# Mutating a minibinder against the penicillinase repressor

The target is the penicillinase repressor from Bacillota.

Target sequence: MNKTENITDSEIIVMKVIWKKERCTAAKIIAEVSKNSDWHFRTIKTLLRNLVKKEVVGYDIDEHDSRIYHYFPLISEEDYLRQERENFTDLYYDGNVGAVVAGFLKDTKLSKYELQDLKRILNNCLGGEKSKNE

Starting binder sequence: SEKRDRTRKIAREAIDAFGGIDNFSPEFVGNLRTVFAAVFTEVLGGKYSIAKYPKVFEDAFATFIEYLINMEQGYYSQDELADAMADAIVLLL

The predicted pose of the binder on its target:
Amino acid sequence: MNKTENITDSEIIVMKVIWKKERCTAAKIIAEVSKNSDWHFRTIKTLLRNLVKKEVVGYDIDEHDSRIYHYFPLISEEDYLRQERENFTDLYYDGNVGAVVAGFLKDTKLSKYELQDLKRILNNCLGGEKSKNE
Amino acid sequence: SEKRDRTRKIAREAIDAFGGIDNFSPEFVGNLRTVFAAVFTEVLGGKYSIAKYPKVFEDAFATFIEYLINMEQGYYSQDELADAMADAIVLLL
């Protein structure tokens, strides 16, 4: 699949609303973003247009009113987060996933429940790979 | 239509009475809301008072905002604001 352009910190705030709503008008996006920010209307409009230009957000025109657009994500949040993890790993750890995990574990005290969750996650990943190869 | 023309005239008069709506004001959306509420009340207040029908007002205001956002321009003349207000309000006439 095509490489996703960088979504800026400000753009991700708008993008998260679109992922959550799955399909929404710009007025609803502005209302939702404005709950946790004091950004000007023009700022939110610019961020939305940037996401469309980056081809991470699409839109279609309302069936009954050609002046209303319905926005939707073109890339899933899961795919975006996967790409971001890969970019981070490549940039700071030379693609070494094990080094990333080791770095977090070295500096992080895990609760009993967090350790159990981590073990479960790792077992799923490793077990899935063995099953696939067999 | 004559209803749209009347509404458009009321919208422009409300904008002028407000002193114009400054595109670059930090209160731009709040000022739009204030003027839009005045126009809504003048045109539809016999049918939809804002106090009794706040959802109807909020939906109409959202439609007006949608019209502005989806224009390809970053600046709105006072006439364009009046046109968009009228277009959103006449849907309820």
């Amino acid at each position: 699949m095509n490489k996703t352009e960088n979504i800026t910190d400000s753009e991700i705030i708008v993008m998260k609303v679109i992922w959550k709503k799955e399909r929404c008008t710009a007025a609803k996006i502005i209302a939702e973003v404005s709950k946790n920010s004091d950004w000007h209307f023009r700022t939110i409009k610019t961020l939305l247009r940037n996401l469309v230009k980056k081809e991470v957000v699409g839109y279609d025109i309302d069936e009954h009113d050609s002046r209303i657009y319905h926005y939707f994500p073109l890339i899933s949040e899961e795919d975006y987060l996967r790409q971001e993890r890969e970019n981070f790993t490549d940039l700071y750890y030379d693609g070494n996933v094990g080094a990333v995990v080791a770095g977090f574990l070295k500096d992080t005290k895990l609760s009993k429940y967090e350790l159990q969750d981590l073990k479960r996650i790792l077992n799923n990943c490793l077990g899935g790979e063995k099953s696939k190869n067999e | 239509s004559e209803k749209r023309d009347r509404t458009r005239k009321i919208a422009r008069e409300a904008i002028d009475a407000f002193g114009g709506i400054d595109n670059f004001s930090p209160e731009f959306v709040g000022n739009l809301r204030t003027v839009f509420a005045a126009v809504f009340t003048e045109v539809l207040g016999g049918k939809y008072s804002i106090a009794k029908y706040p959802k109807v007002f909020e939906d109409a205001f959202a439609t007006f905002i949608e019209y502005l956002i989806n224009m390809e321009q970053g600046y709105y003349s006072q006439d364009e604001l009046a046109d968009a207000m009228a277009d959103a309000i006449v849907l309820l006439l």

Every structure and binding outcome here comes from a computed prediction, not a measurement.

## Trial 1: G74D

With the starting design as the baseline, G74D raises predicted affinity for the target. Binder G74 sits in a loop and offers only a backbone hydrogen bond to target R42. The aspartate rests against R42 and forms a salt bridge with target R49. An acid suits this basic patch, although the benefit may come from simply having a small polar side chain against R42. G74D carries forward.

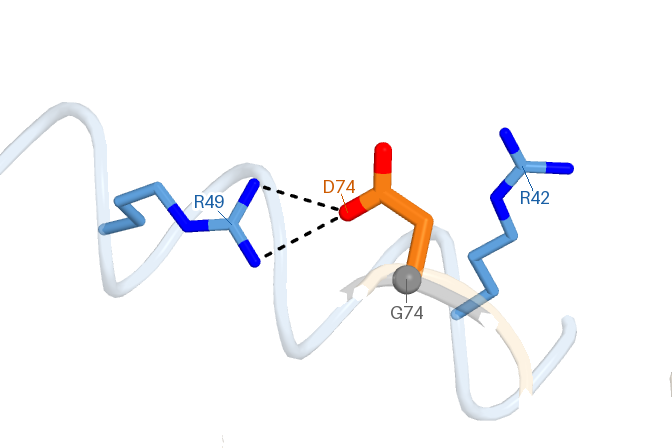
G74D beside target R42 and R49, with the old side chain in gray, the new one in orange and target residues in blue. Each close-up shows one of several predicted models, with close polar atoms joined by dashes; the description keeps to bonds found in a majority of the models.

## Trial 2: E66D

Consider E66D, which is predicted to improve binding. Binder E66, in helix 3, hydrogen-bonds to the backbone of target A26 and A27 and lies against target T25, A26 and I68. Aspartate keeps those hydrogen bonds, while its packing shifts to A27. A plausible reading is that the shorter acid reaches the same backbone groups with less flexibility to give up. E66D joins the baseline.

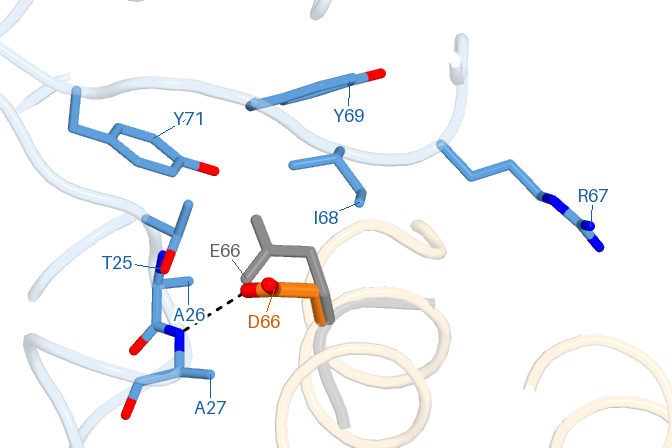
E66D with nearby target residues, including T25, A26, A27 and I68.

## Trial 3: N70D

Carrying N70D, the design is expected to bind far more weakly than the baseline. Binder N70, in helix 3, hydrogen-bonds to the backbone of target R67 and to target Y71, and leans on target Y69. The variant cannot be placed reliably on the target, so its contacts are unknown. Aspartate has nearly the shape of asparagine but lacks its hydrogen-bond donor, which suggests that the amide itself matters. N70 stays.

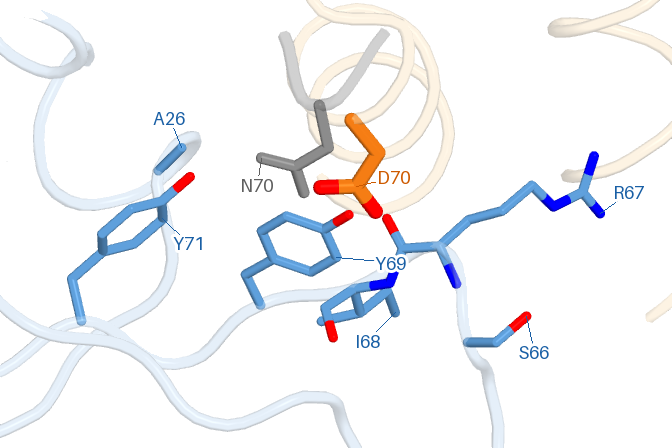
N70D overlaid on the earlier design's pose, near target R67, I68, Y69 and Y71.

## Trial 4: V29L

Relative to the baseline, V29L raises computed affinity. Binder V29, in helix 2, sits against target F41, whereas leucine only grazes target I30, S34 and F41. Elsewhere, binder D66 picks up contact with target I68. Such light contacts do not clearly explain the gain, though leucine's greater preference for a helix may contribute. V29L is kept.

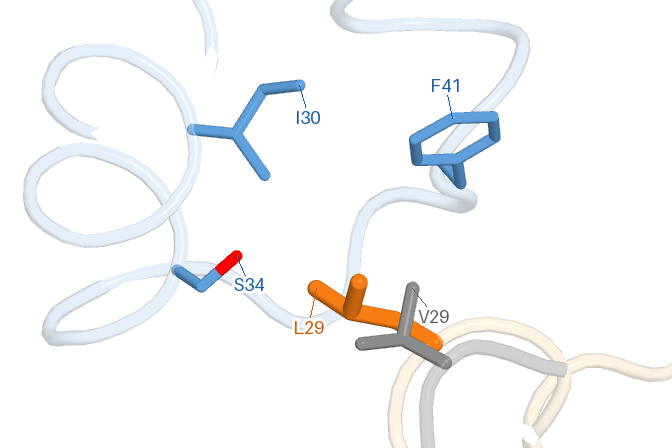
V29L with target I30, S34 and F41.

## Trial 5: L68I

Take L68I, which is predicted to worsen binding sharply. Binder L68, in helix 3, makes only glancing contact with target F41 and K45, and the isoleucine variant has no dependable bound structure. The old contacts hardly account for so large a loss. Isoleucine branches next to the backbone, so it may disturb the helix that presents binder D66 and N70. The baseline retains L68.

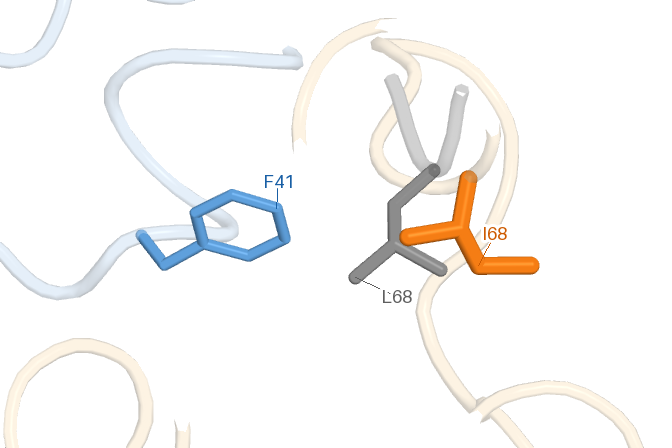
L68I superimposed on the earlier design's pose, beside target F41.

## Trial 6: N70E

With N70E, the design is modelled as a much weaker binder than the baseline. No trustworthy placement emerges to show what becomes of the asparagine's contacts with target R67, Y69 and Y71. Glutamate adds length but, like aspartate, cannot normally donate a hydrogen bond to a backbone carbonyl. Extra reach apparently does not make up for the missing amide, and N70 remains.

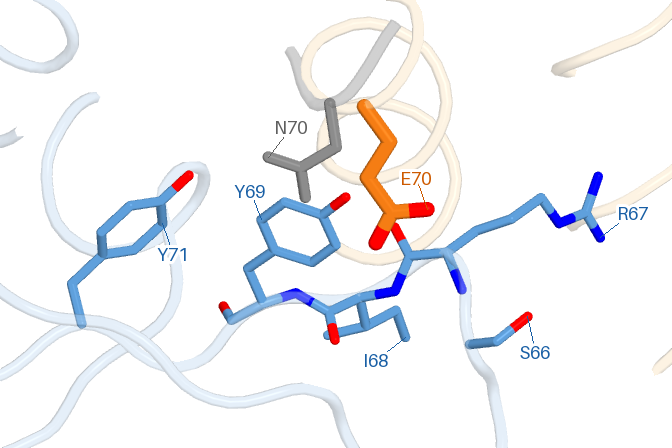
N70E laid over the earlier design's pose, with target S66, R67, I68, Y69 and Y71.

## Trial 7: I69A

Against the baseline, I69A increases predicted affinity. Binder I69, in helix 3, touches target A26, I30, F41 and K45. Alanine keeps only the F41 contact, and neighboring binder L68 now settles against F41 too. Alanine favors helices more than the beta-branched isoleucine does, so the helix may sit more comfortably even with less side chain in the interface. I69A carries forward.

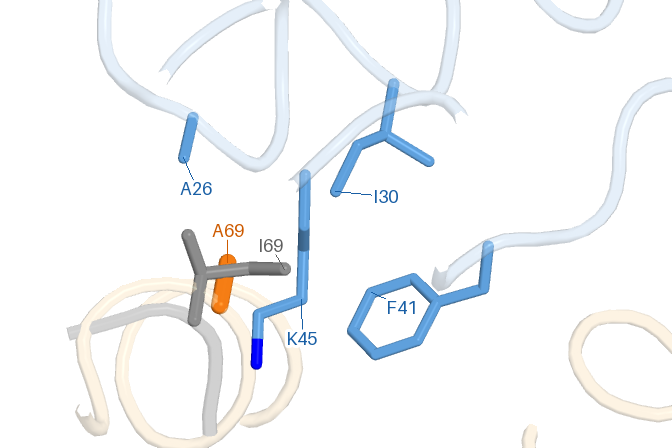
I69A among target A26, I30, F41 and K45.

## Trial 8: A69W

Consider A69W, which leaves predicted binding about where it is. While alanine touches only target F41, tryptophan reaches target A26, I30, F41, I44, K45 and L48. It also makes a backbone hydrogen bond with K45 and a hydrogen bond to target Y71. In exchange, binder D66 loses the hydrogen bond and packing it has with target T25 in the current baseline, and binder L68 comes off F41.

There seems to be room for a large ring, so bulk alone is unlikely to be isoleucine's drawback. The new contacts may simply be offset by those lost nearby. A69 stays.

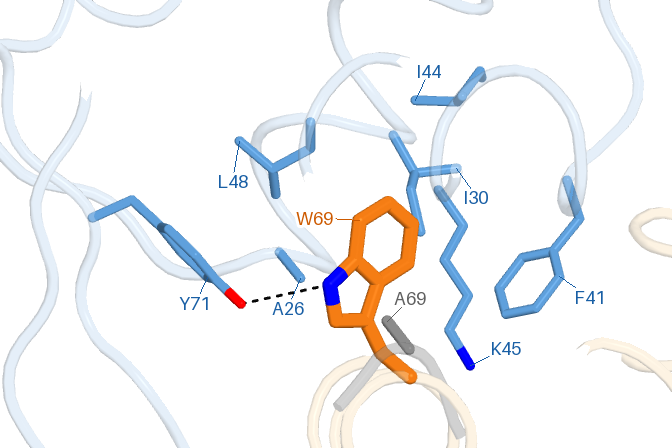
A69W with target A26, I30, F41, I44, K45, L48 and Y71.

## Trial 9: N70F

Carrying N70F, the binder is predicted to be far weaker than the baseline. Its position on the target is too uncertain to read contacts from. Phenylalanine could in principle pack with target Y69 and Y71, but it cannot reproduce asparagine's hydrogen bonds to Y71 and the target R67 backbone. Since a neutral ring fares as poorly as the acids, negative charge is probably not the whole problem here. N70 is retained.

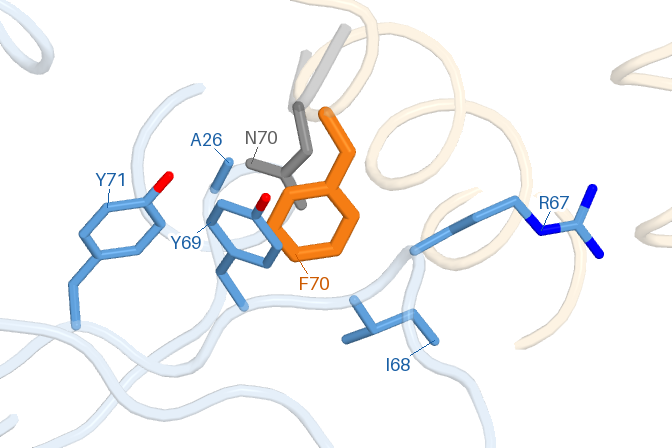
N70F overlaid on the earlier design's pose, near target A26, R67, I68, Y69 and Y71.

## Trial 10: F24D

Compared with the baseline, F24D raises modelled affinity. Binder F24, in a loop, lies against target R42, and aspartate replaces that packing with a salt bridge. Binder N23 and D74 also gain backbone hydrogen bonds with R42. Meanwhile, binder D66 loses its contacts with target T25, and binder Y67 loses contact with target I68.

The likely explanation is that an exposed arginine is better served by a charged partner and a surrounding polar network than by a hydrophobic ring. F24D enters the baseline.

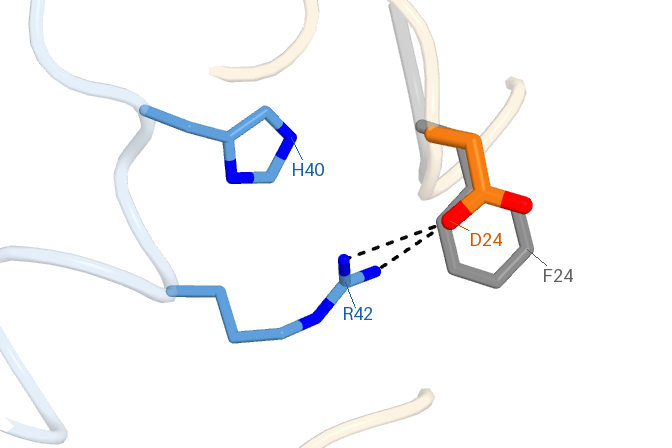
F24D beside target H40 and R42.

## Trial 11: F28L

Take F28L, which is expected to leave binding essentially alone. In helix 2, phenylalanine and leucine both rest on target H40 and F41. With leucine present, binder L29 gains packing on target I30 and F41, and binder A69 on F41. This patch appears to accept hydrophobic cover with or without an aromatic ring. The baseline keeps F28.

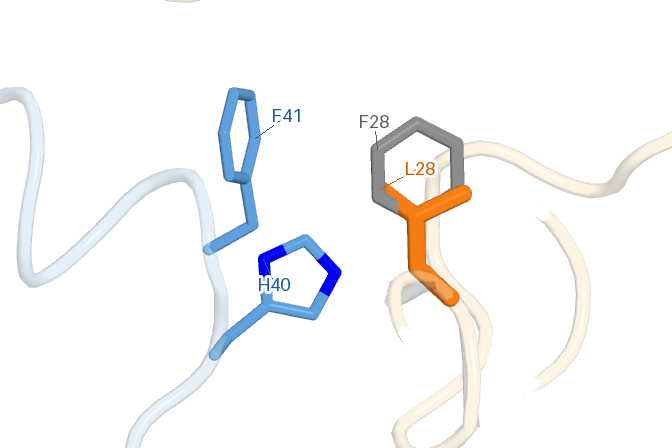
F28L with target H40 and F41.

## Trial 12: S25T

With S25T, the design is predicted to bind much like the baseline. Either residue at this binder loop position makes a backbone hydrogen bond with target H40, which may be why an added methyl group matters little. Binder N23 loses its backbone hydrogen bond with target R42 at no evident cost. S25 stays.

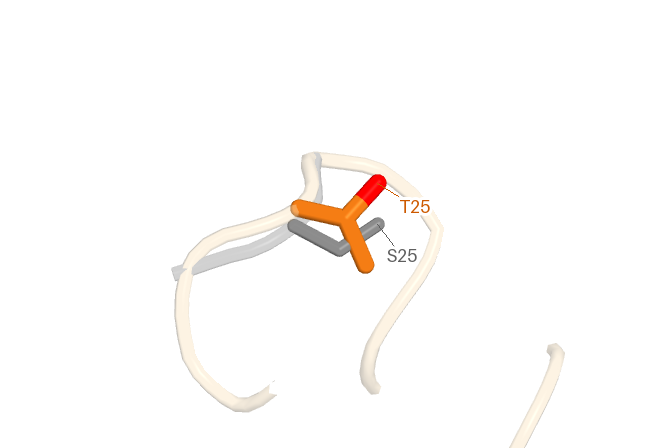
S25T in close-up, with no target residue near enough to be drawn.

## Trial 13: D74N

D74N keeps computed affinity at about the baseline level. Here binder D74 has salt bridges with target K45 and R49, plus a backbone hydrogen bond and packing with target R42. Asparagine retains only the packing.

This helps interpret G74D. If the salt bridges can go without a clear penalty, the advantage over glycine more likely comes from contact with R42 or a less flexible loop than from charge. D74 remains in place.

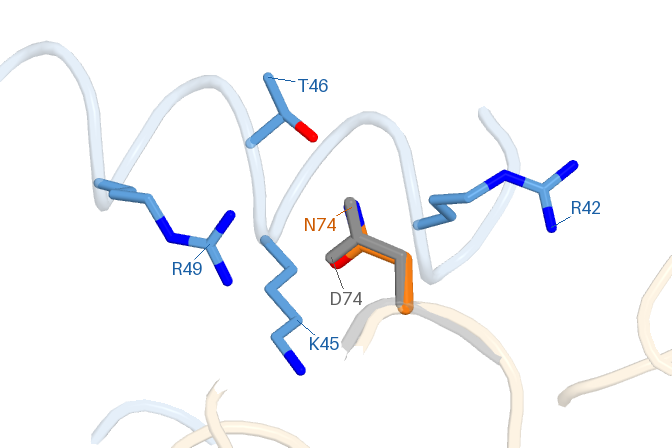
D74N with target R42, K45, T46 and R49.

## Trial 14: A84R

Consider A84R, which makes little difference to predicted binding. Binder A84, in helix 4, only brushes target R67, and arginine brings a second positive charge close to it. Elsewhere, binder A69 gains contact with target F41, and binder N23 loses its backbone hydrogen bond with target R42. Long side chains at the edge of an interface can stay solvated, which may soften the repulsion. A84 is retained.

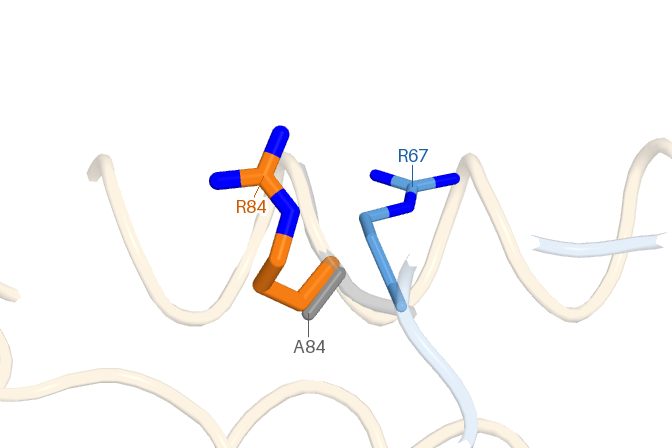
A84R beside target R67.

## Trial 15: Y67D

Carrying Y67D, the design is expected to be a weaker binder than the baseline. Binder Y67, in helix 3, hydrogen-bonds to target D65 and lies against both that residue and target R67. Aspartate keeps only the R67 contact. Binder D87 also trades its salt bridge and packing with R67 for a backbone hydrogen bond, while binder A69 gains contact with target F41.

Tyrosine probably suits this mixed-charge loop because its hydroxyl can donate to the acid while its ring supports the arginine. Aspartate offers neither feature and may repel target D65. Y67 stays.

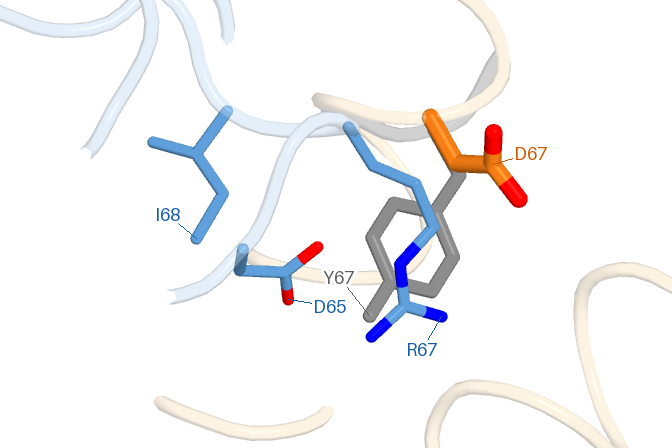
Y67D with target D65, R67 and I68.

## Trial 16: E72P

E72P holds predicted affinity near the baseline. Glutamate and proline at this binder loop position both come only marginally into contact with target K45 and R49. The acid apparently contributes little despite its basic neighbors, and the loop seems to tolerate proline's restricted backbone. E72 is kept.

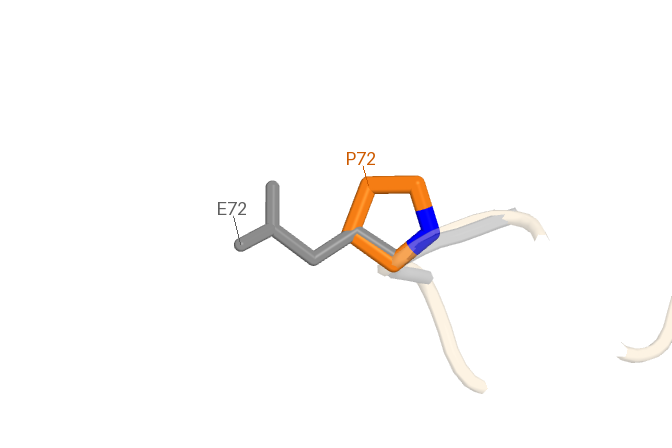
E72P in close-up, with no target residue within drawing range.

## Trial 17: Y76E

Take Y76E, which leaves modelled binding roughly unchanged. Binder Y76, in a loop, touches target F41 and hydrogen-bonds to target K45, while glutamate makes just a salt bridge with K45. Binder L29 and A69 gain packing on F41, and binder N23 and D74 lose their backbone hydrogen bonds with target R42. These gains and losses plausibly cancel, and the baseline retains Y76.

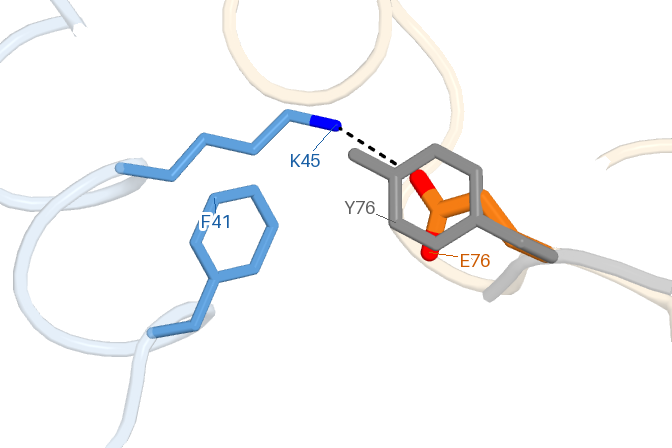
Y76E beside target F41 and K45.

## Trial 18: A88V

With A88V, the design is predicted to bind about as well as the baseline. Neither residue at this helix 4 position makes lasting contact with the target, which probably explains the indifference. Binder A69 gains packing on target F41 and binder D87 loses packing on target R67, with no clear net effect. A88 stays.

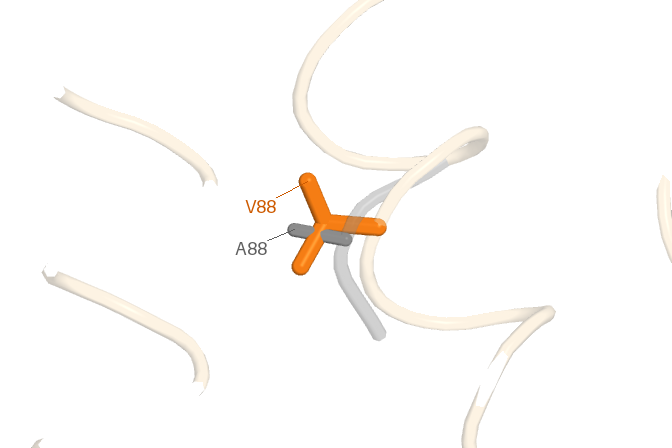
A88V in close-up, with no target residue close enough to show.

## The best design and what the target wants

The best design is the trial 10 variant, which carries F24D, V29L, E66D, I69A and G74D and is predicted to bind far better than the start.

Final sequence: SEKRDRTRKIAREAIDAFGGIDNDSPEFLGNLRTVFAAVFTEVLGGKYSIAKYPKVFEDAFATFIDYLANMEQDYYSQDELADAMADAIVLLL

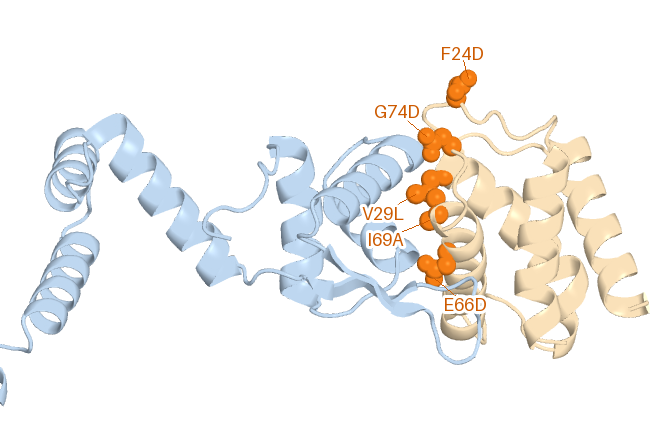
The whole final complex, with the target in pale blue, the binder in pale orange and side chains that differ from the start as orange spheres.

The predictions favor an interface built around binder helix 3. The clearest preference is for asparagine at 70, where it hydrogen-bonds to the target R67 backbone and to target Y71. Around it, they favor a short acid at 66 for the backbone of target A26 and A27, tyrosine at 67 for target D65 and R67, and leucine at 68. Binder D87 adds a salt bridge with target R67, though it is not tested directly.

Near target F41, the predictions favor hydrophobic side chains without beta branching: leucine over valine at binder position 29, alanine or tryptophan over isoleucine at 69, and either phenylalanine or leucine at 28. For the basic patch of target R42, K45 and R49, they favor aspartate at binder position 24 and a small polar residue, charged or not, at 74. Binder positions 25, 72, 76, 84 and 88 tolerate the substitutions tried without benefiting from them.

The binder changes to avoid, on these predictions, are an acid or phenylalanine at 70, isoleucine at 68 and aspartate at 67. Extra contacts or salt bridges do not by themselves promise better predicted binding, so preserve the specific hydrogen bonds of helix 3 before adding bulk or charge.